Client: What is the starting design, and how does it sit? The target is a plasmid stabilization protein from unclassified Hydrogenophilales, possibly just one domain of it.

Target sequence: MTRCSAAWRRALRIDYLSGAAADLEDIKRHYLEAGGKALALRVVRRIRAAVASLADNPHIAPPYELATGLHRLVVAKGAFLAFYRVADHIEVVHVRRAERMPVTAENLEQIG

Starting binder: PSMKEIVEFMIKIKEALENGASFDELEKLLAEFDSKEANKLYFKLAQMEDNGESREEIIKVAQQFIEKAKAKQ

Here is the predicted structure of the unmutated complex.
């Protein structure tokens, strides 16, 4: 696939909003404490790779029932969840370890 | 880490980018240095790489981070 080299076509850009960027920092810190630098880097890289794949298939994840306009991507066999919107580009709004409190549209507005 | 150490790290990343370092090499450097500012730089550059932005644009952003960090010294 020549996604980025095609002169007349652009892949959807992916933007991590400030809340999602902070979530990745927290995840990195968690795994740094649990298993060291190599584990922490590998976990974050796995999440980034899954999110990056959305550029070619933004609707691969189903709509999230608890928040209109949001999609929930399952990452690393269910270890993580990434929540994103599809607009002119892809906005990642939240990333968390599974087994957290459900995310709602109301909560996301407060987070940012 | 001190703000001086953070600035030195960011300069190291920019120089590696200018010298053609792969993103795998950059990530090894980032694994050795953990601070809030270093993580913000890392995630911004990684986002640009994932979006297919040019090396030149990535270097410009790294320079912007360096200048912001120097202003805090």
């Amino acid at each position: 696939m020549t996604r980025c080299s095609a002169a007349w076509r652009r892949a959807l850009r992916i933007d991590y909003l400030s809340g999602a960027a902070a979530d990745l920092e927290d995840i990195k810190r968690h795994y740094l404490e649990a298993g060291g630098k190599a584990l922490a880097l590998r976990v974050v890289r796995r999440i980034r790779a899954a999110v990056a794949s959305l550029a070619d298939n933004p609707h691969i994840a189903p709509p999230y029932e608890l928040a209109t306009g949001l999609h929930r991507l399952v990452v690393a066999k269910g270890a993580f969840l990434a929540f994103y919107r599809v607009a002119d580009h892809i906005e990642v709004v939240h990333v968390r370890r599974a087994e957290r409190m459900p995310v709602t549209a109301e909560n996301l507005e407060q987070i940012g | 880490p001190s703000m001086k150490e953070i600035v030195e790290f960011m300069i190291k990343i920019k120089e590696a980018l200018e010298n053609g370092a792969s993103f795998d090499e950059l990530e090894k450097l980032l694994a050795e240095f953990d601070s809030k500012e270093a993580n913000k730089l890392y995630f911004k550059l990684a986002q640009m790489e994932d979006n297919g932005e040019s090396r030149e644009e990535i270097i410009k952003v790294a320079q912007q981070f360096i200048e912001k960090a120097k202003a805090k010294q």

Consultant: It is a 73-residue minibinder that the prediction cannot place on the target with confidence. Every structure and outcome here is computed, with no experimental check. Each round edits the best binder so far, the incumbent, and is judged against it.

Client: What happens with Phe43 to Leu and Asn51 to Asp, both in the binder's third helix?

Consultant: Neither original residue has reliable contacts. The predicted effect is negative, and the binder remains unplaced, so the structure offers no explanation.

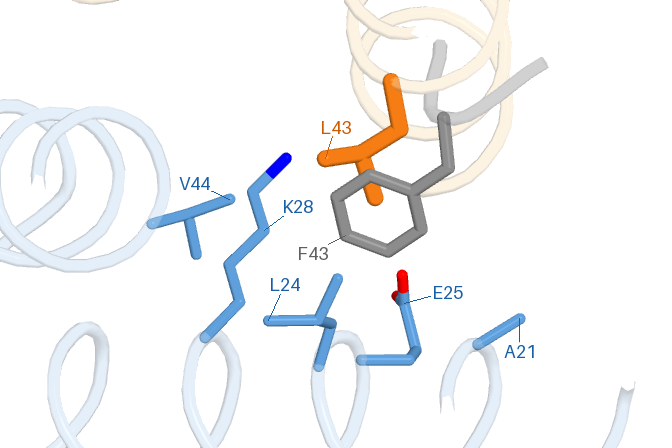
Phe43 to Leu near target Leu24, Glu25, Lys28 and Val44, with the old side chain gray, the new one orange and target residues blue. These views use one predicted model apiece and draw its polar contacts as dashes; some don't hold up in repeat predictions, and the text doesn't count them.

Client: And Glu27 to Lys, in the second helix?

Consultant: Glu27 has no established partner. Reversing its charge has a negative predicted effect, and the pose stays uncertain.

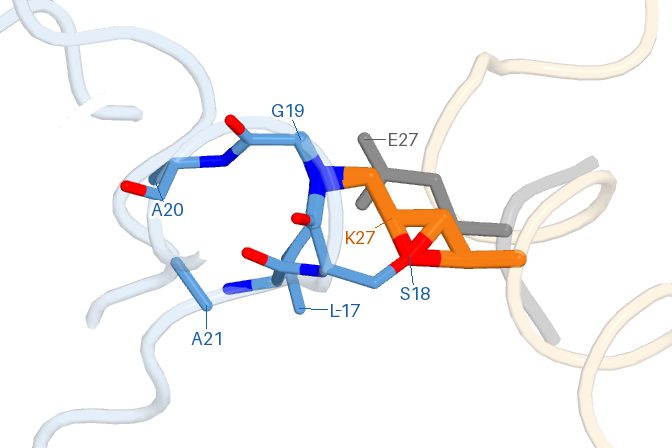
Glu27 to Lys near target Leu17, Ser18 and Ala21, with the old binder overlaid on the new pose.

Client: How about Glu32 to Asp, also in the second helix, with Asn51 to Val?

Consultant: Neither has known contacts to lose. Together their predicted effect is negative, again without a dependable pose.

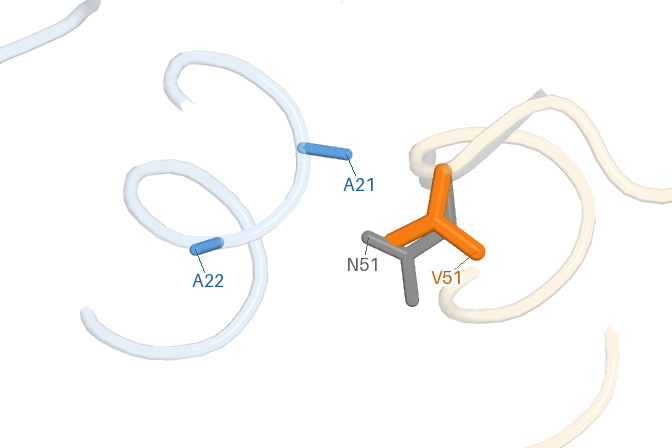
Asn51 to Val near target Ala21 and Ala22, with the old binder overlaid on the new pose.

Client: What about Asn51 to Tyr alone?

Consultant: This swaps a small amide of unknown role for an aromatic ring. The predicted effect is negative, and the ring finds no trustworthy site.

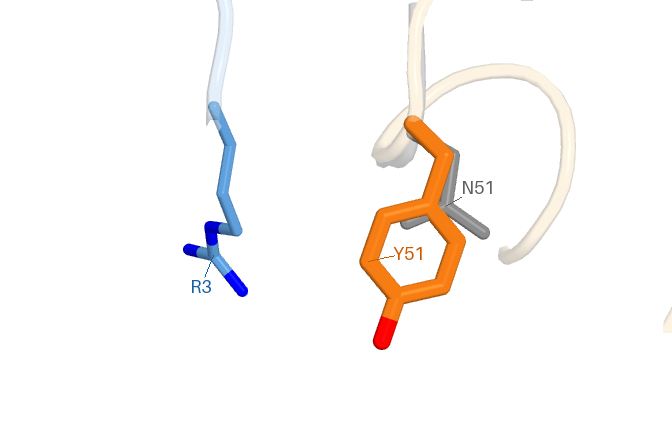
Asn51 to Tyr near target Arg3, with the old binder overlaid on the new pose.

Client: Glu32 to Gln with Asn51 to Ser?

Consultant: One removes a charge and the other shortens a side chain, both at positions without defined contacts. The predicted effect is negative and the placement unresolved, so the starting design remains the incumbent.

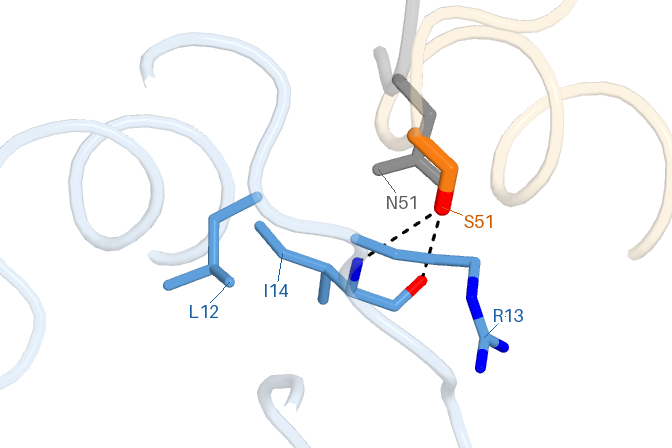
Asn51 to Ser beside target Leu12, Arg13 and Ile14.

Client: What does Glu49 to Tyr do, in the third helix?

Consultant: Glu49 likewise has no assignable contacts. Here the predicted effect is strongly positive, and this becomes the incumbent. The binder now sits confidently, with its second and third helices against the target. Tyr49 only grazes target Arg48, too little to explain the gain; it may instead steady the binder's own helices.

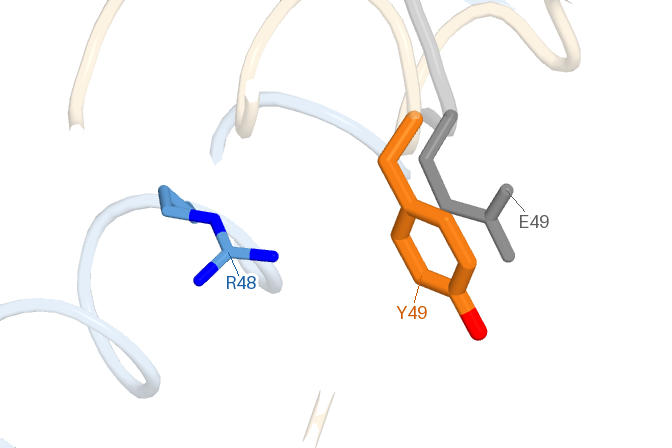
Glu49 to Tyr beside target Arg48.

Client: With Tyr49 in place, what about Ala31 to Gly and Asn51 to Arg?

Consultant: Ala31, in the second helix, lightly touches target Lys28, Leu32, Lys37 and Leu41. Asn51 lies against target Arg13 and hydrogen-bonds to the backbone of target Ile14. The pair has a large negative predicted effect, and the pose becomes unreliable. Glycine may loosen the helix, or the new arginine may repel Arg13; the two cannot be separated.

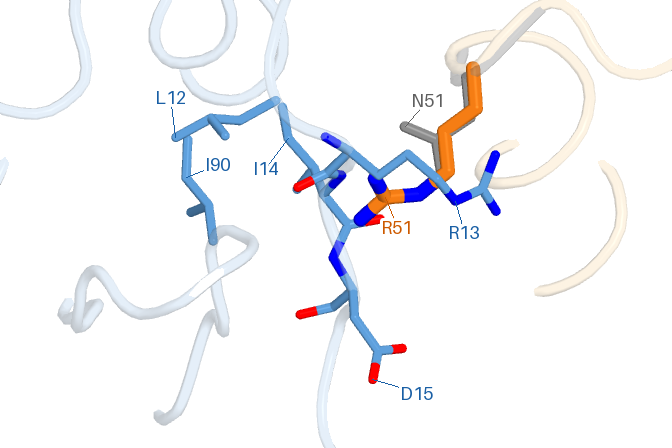
Asn51 to Arg near target Arg13, Ile14 and Asp15, with the variant overlaid on the earlier design's pose.

Client: And Phe43 to Arg?

Consultant: The ring rests on target Leu24, Glu25, Lys28 and Val44. The predicted effect is sharply negative, with no clear placement left. Presumably a charged side chain suits this patch poorly, since leucine, valine and the carbon stems of the other residues offer a greasy surface.

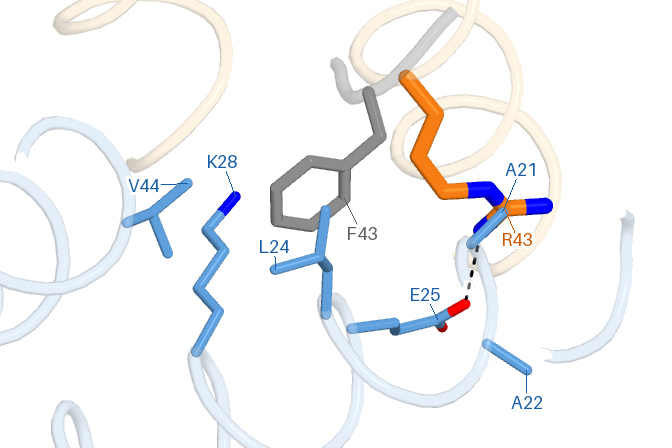
Phe43 to Arg among target Leu24, Glu25, Lys28 and Val44.

Client: How does Ala31 to Glu fare with Glu53 to Tyr?

Consultant: Ala31 has those light contacts, while Glu53, in a binder loop, forms a salt bridge with target Arg13. The predicted effect is heavily negative. Glu31 packs against target Lys37 and Leu41, with a backbone hydrogen bond to Lys37, and Tyr53 leans on Arg13 without pairing charges. Binder Glu32 stops packing on Lys37, and binder Asp34 leaves target Leu32, though it also escapes the like charge of target Glu33. Crowding at 31 or the missing salt bridge could be responsible.

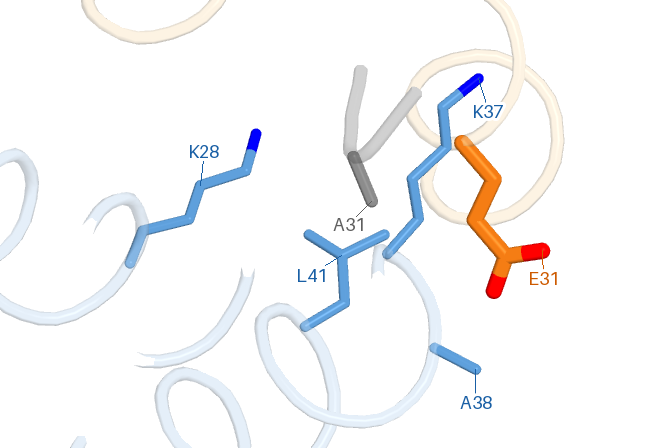
Ala31 to Glu near target Lys28, Lys37 and Leu41.

Client: What about Phe43 to Gly?

Consultant: That removes the ring from the patch around target Leu24 and Val44, and the predicted effect is strongly negative. Gly43 makes a backbone hydrogen bond to target Arg48, and binder Asn51 gains packing on target Ile14. But binder Asn39 and Tyr42 lose their packing on target Glu25 and Lys28, respectively. The ring probably seats its neighbours too.

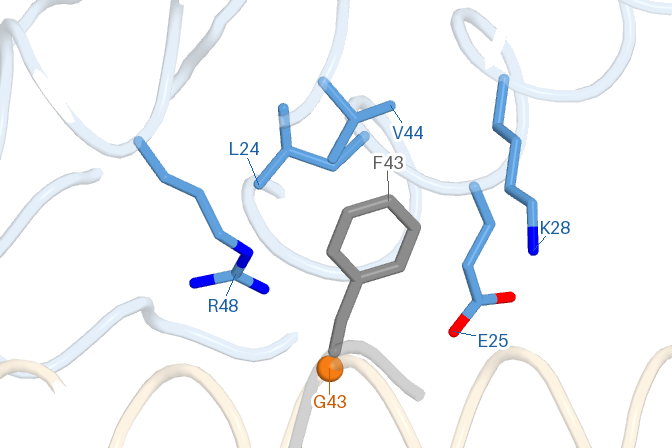
Phe43 to Gly with target Leu24, Glu25, Lys28, Val44 and Arg48.

Client: What does Glu27 to Lys do on this incumbent?

Consultant: Glu27 now lies against target Leu41 and Arg45, forming salt bridges with target Arg45 and Arg48. The predicted effect is large and negative, and the binder no longer settles anywhere convincingly. A lysine facing those arginines likely turns attraction into repulsion.

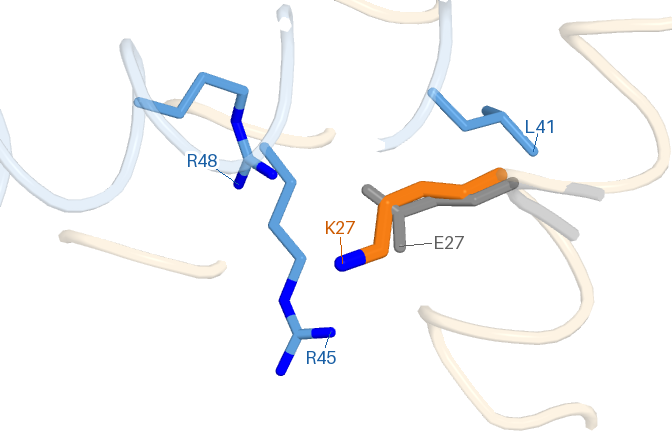
Glu27 to Lys beside target Leu41, Arg45 and Arg48.

Client: And Glu27 to Gln with Phe43 to Leu?

Consultant: These alter the acid facing the target arginines and the ring on the greasy patch. Their predicted effect is very negative, leaving the pose in doubt. Glutamine lacks the charge and leucine covers less surface, so either could contribute.

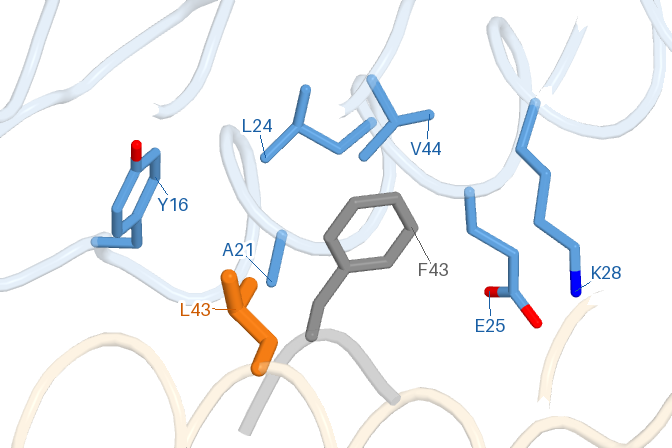
Phe43 to Leu near target Tyr16, Leu24, Glu25, Lys28 and Val44.

Client: What about Tyr42 to Phe with Glu53 to Ala?

Consultant: Tyr42, in the third helix, packs against target Lys28 and Val44 and hydrogen-bonds to target Arg48; Glu53 pairs with target Arg13. The predicted effect is steeply negative, and no firm pose survives. Losing the hydroxyl and the carboxylate plausibly leaves both arginines less well partnered.

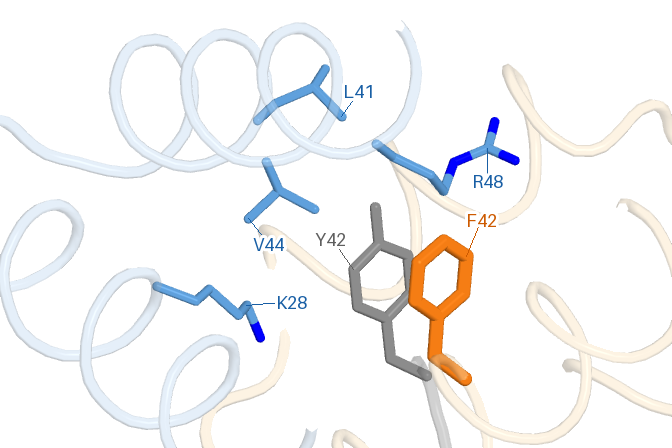
Tyr42 to Phe among target Lys28, Leu41, Val44 and Arg48.

Client: How about the binder's own Lys28 to Met?

Consultant: This second-helix lysine only brushes target Leu41. The predicted effect is about neutral, so the incumbent stays. Met28 skims target Lys37 and Leu41, while binder Asp34 loses its salt bridge to target Arg29 and binder Asn39 its packing on target Lys28. Neither side chain seems to contribute much here.

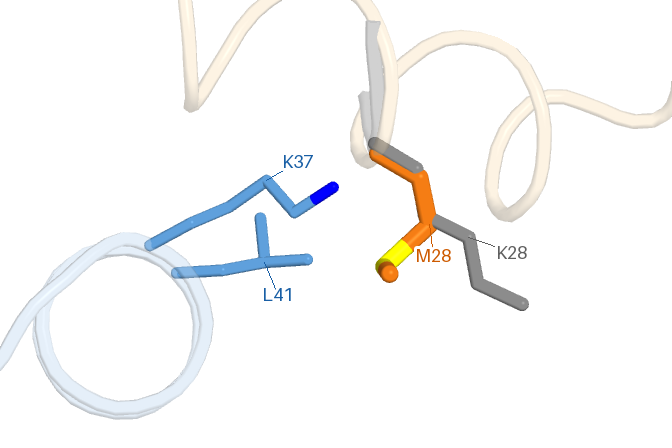
Binder Lys28 to Met near target Lys37 and Leu41.

Client: Asn51 to Val with Glu53 to Asp?

Consultant: Both residues meet target Arg13, and Asn51 also bonds to the backbone of target Ile14. A large negative predicted effect follows, with no credible placement. Valine's side chain cannot hydrogen-bond, and aspartate may fall short of the arginine, though neither edit is isolated.

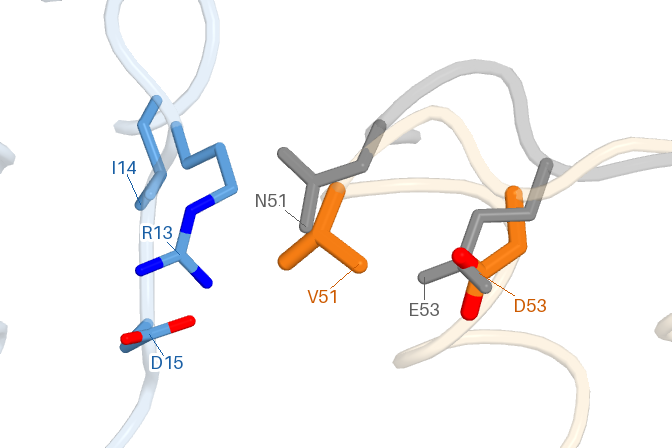
Asn51 to Val and Glu53 to Asp beside target Arg13, Ile14 and Asp15.

Client: What about Glu27 to Gln by itself?

Consultant: This keeps the shape of the residue bridging target Arg45 and Arg48 but removes its charge. The predicted effect is strongly negative. Gln27 retains only a hydrogen bond to Arg45, and binder Tyr42 stops packing on target Lys28. Taken with the lysine result, this suggests the negative charge itself matters.

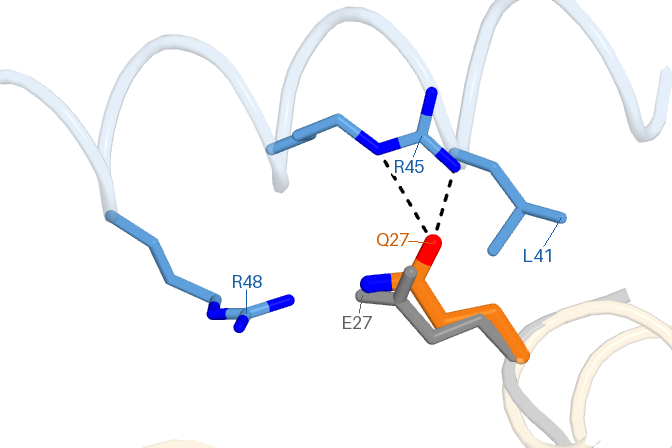
Glu27 to Gln beside target Leu41, Arg45 and Arg48.

Client: And Asp24 to Glu with binder Lys28 to Glu?

Consultant: In the second helix, Asp24 forms a salt bridge with target Arg45, and Lys28 just reaches target Leu41. The predicted effect is positive, making this the incumbent. Glu24 has only a glancing contact with Arg45, but Glu28 forms a salt bridge with target Lys37, and binder Asn51 gains packing on target Ile14. The new charge pair is a plausible reason, since uncharged methionine at 28 gains nothing, but the edits share the credit.

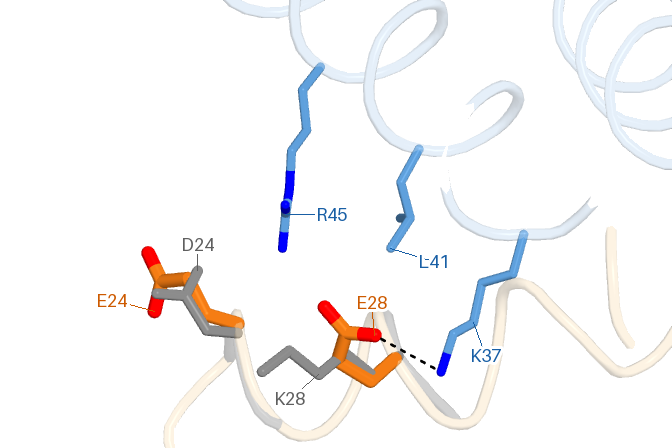
Binder Lys28 to Glu and Asp24 to Glu near target Lys37, Leu41 and Arg45.

Client: From there, what about Leu30 to Gln with Glu32 to Asp?

Consultant: Leu30, in the second helix, makes a backbone hydrogen bond to target Lys28, and Glu32 packs and pairs with target Lys37. The predicted effect is negative. Gln30 still hydrogen-bonds to Lys28 and Asp32 keeps the Lys37 contacts, while binder Asp34 loses its packing on target Leu32. These small shifts explain little, though aspartate generally suits a helix less well than glutamate.

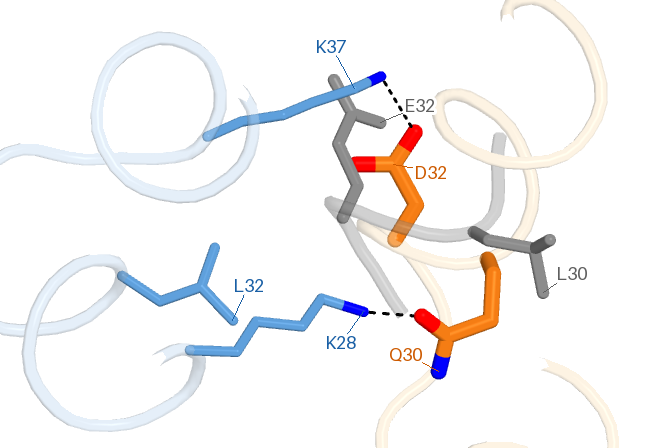
Glu32 to Asp and Leu30 to Gln near target Lys28, Leu32 and Lys37.

Client: So which design is best overall?

Consultant: The one carrying Glu49 to Tyr, Asp24 to Glu and Lys28 to Glu. It is predicted to be far better than the start, with a confident interface.

Final binder: PSMKEIVEFMIKIKEALENGASFEELEELLAEFDSKEANKLYFKLAQMYDNGESREEIIKVAQQFIEKAKAKQ

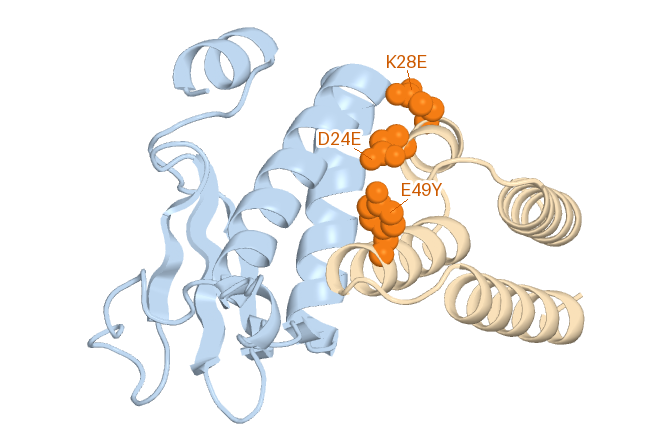
The final complex, with the target pale blue, the binder pale orange and side chains that differ from the start as orange spheres.

Client: What does this target want from a binder?

Consultant: The predictions favor acids facing its positive residues, around an aromatic centre. Single edits give the firmest support to binder Glu27, against target Arg45 and Arg48, and binder Phe43, on target Leu24, Glu25, Lys28 and Val44. Tyr49 is also favored, though direct contact does not explain why.

Paired edits point more tentatively to Tyr42 reaching target Arg48, Asn51 bonding to the target Ile14 backbone, Glu53 pairing with target Arg13, Glu28 and Glu32 meeting target Lys37, and a small alanine at 31. Other contacts are modelled but never varied: binder Asp34 and Asp50 pair with target Arg29 and Arg48, respectively, while binder Asn39 and Gln47 hydrogen-bond to target Lys28 and the Tyr16 backbone.

The predictions argue against neutralizing or reversing the charge at binder position 27, replacing the ring at 43 with a tiny or charged residue, and stripping away the polar groups that meet the target's arginines.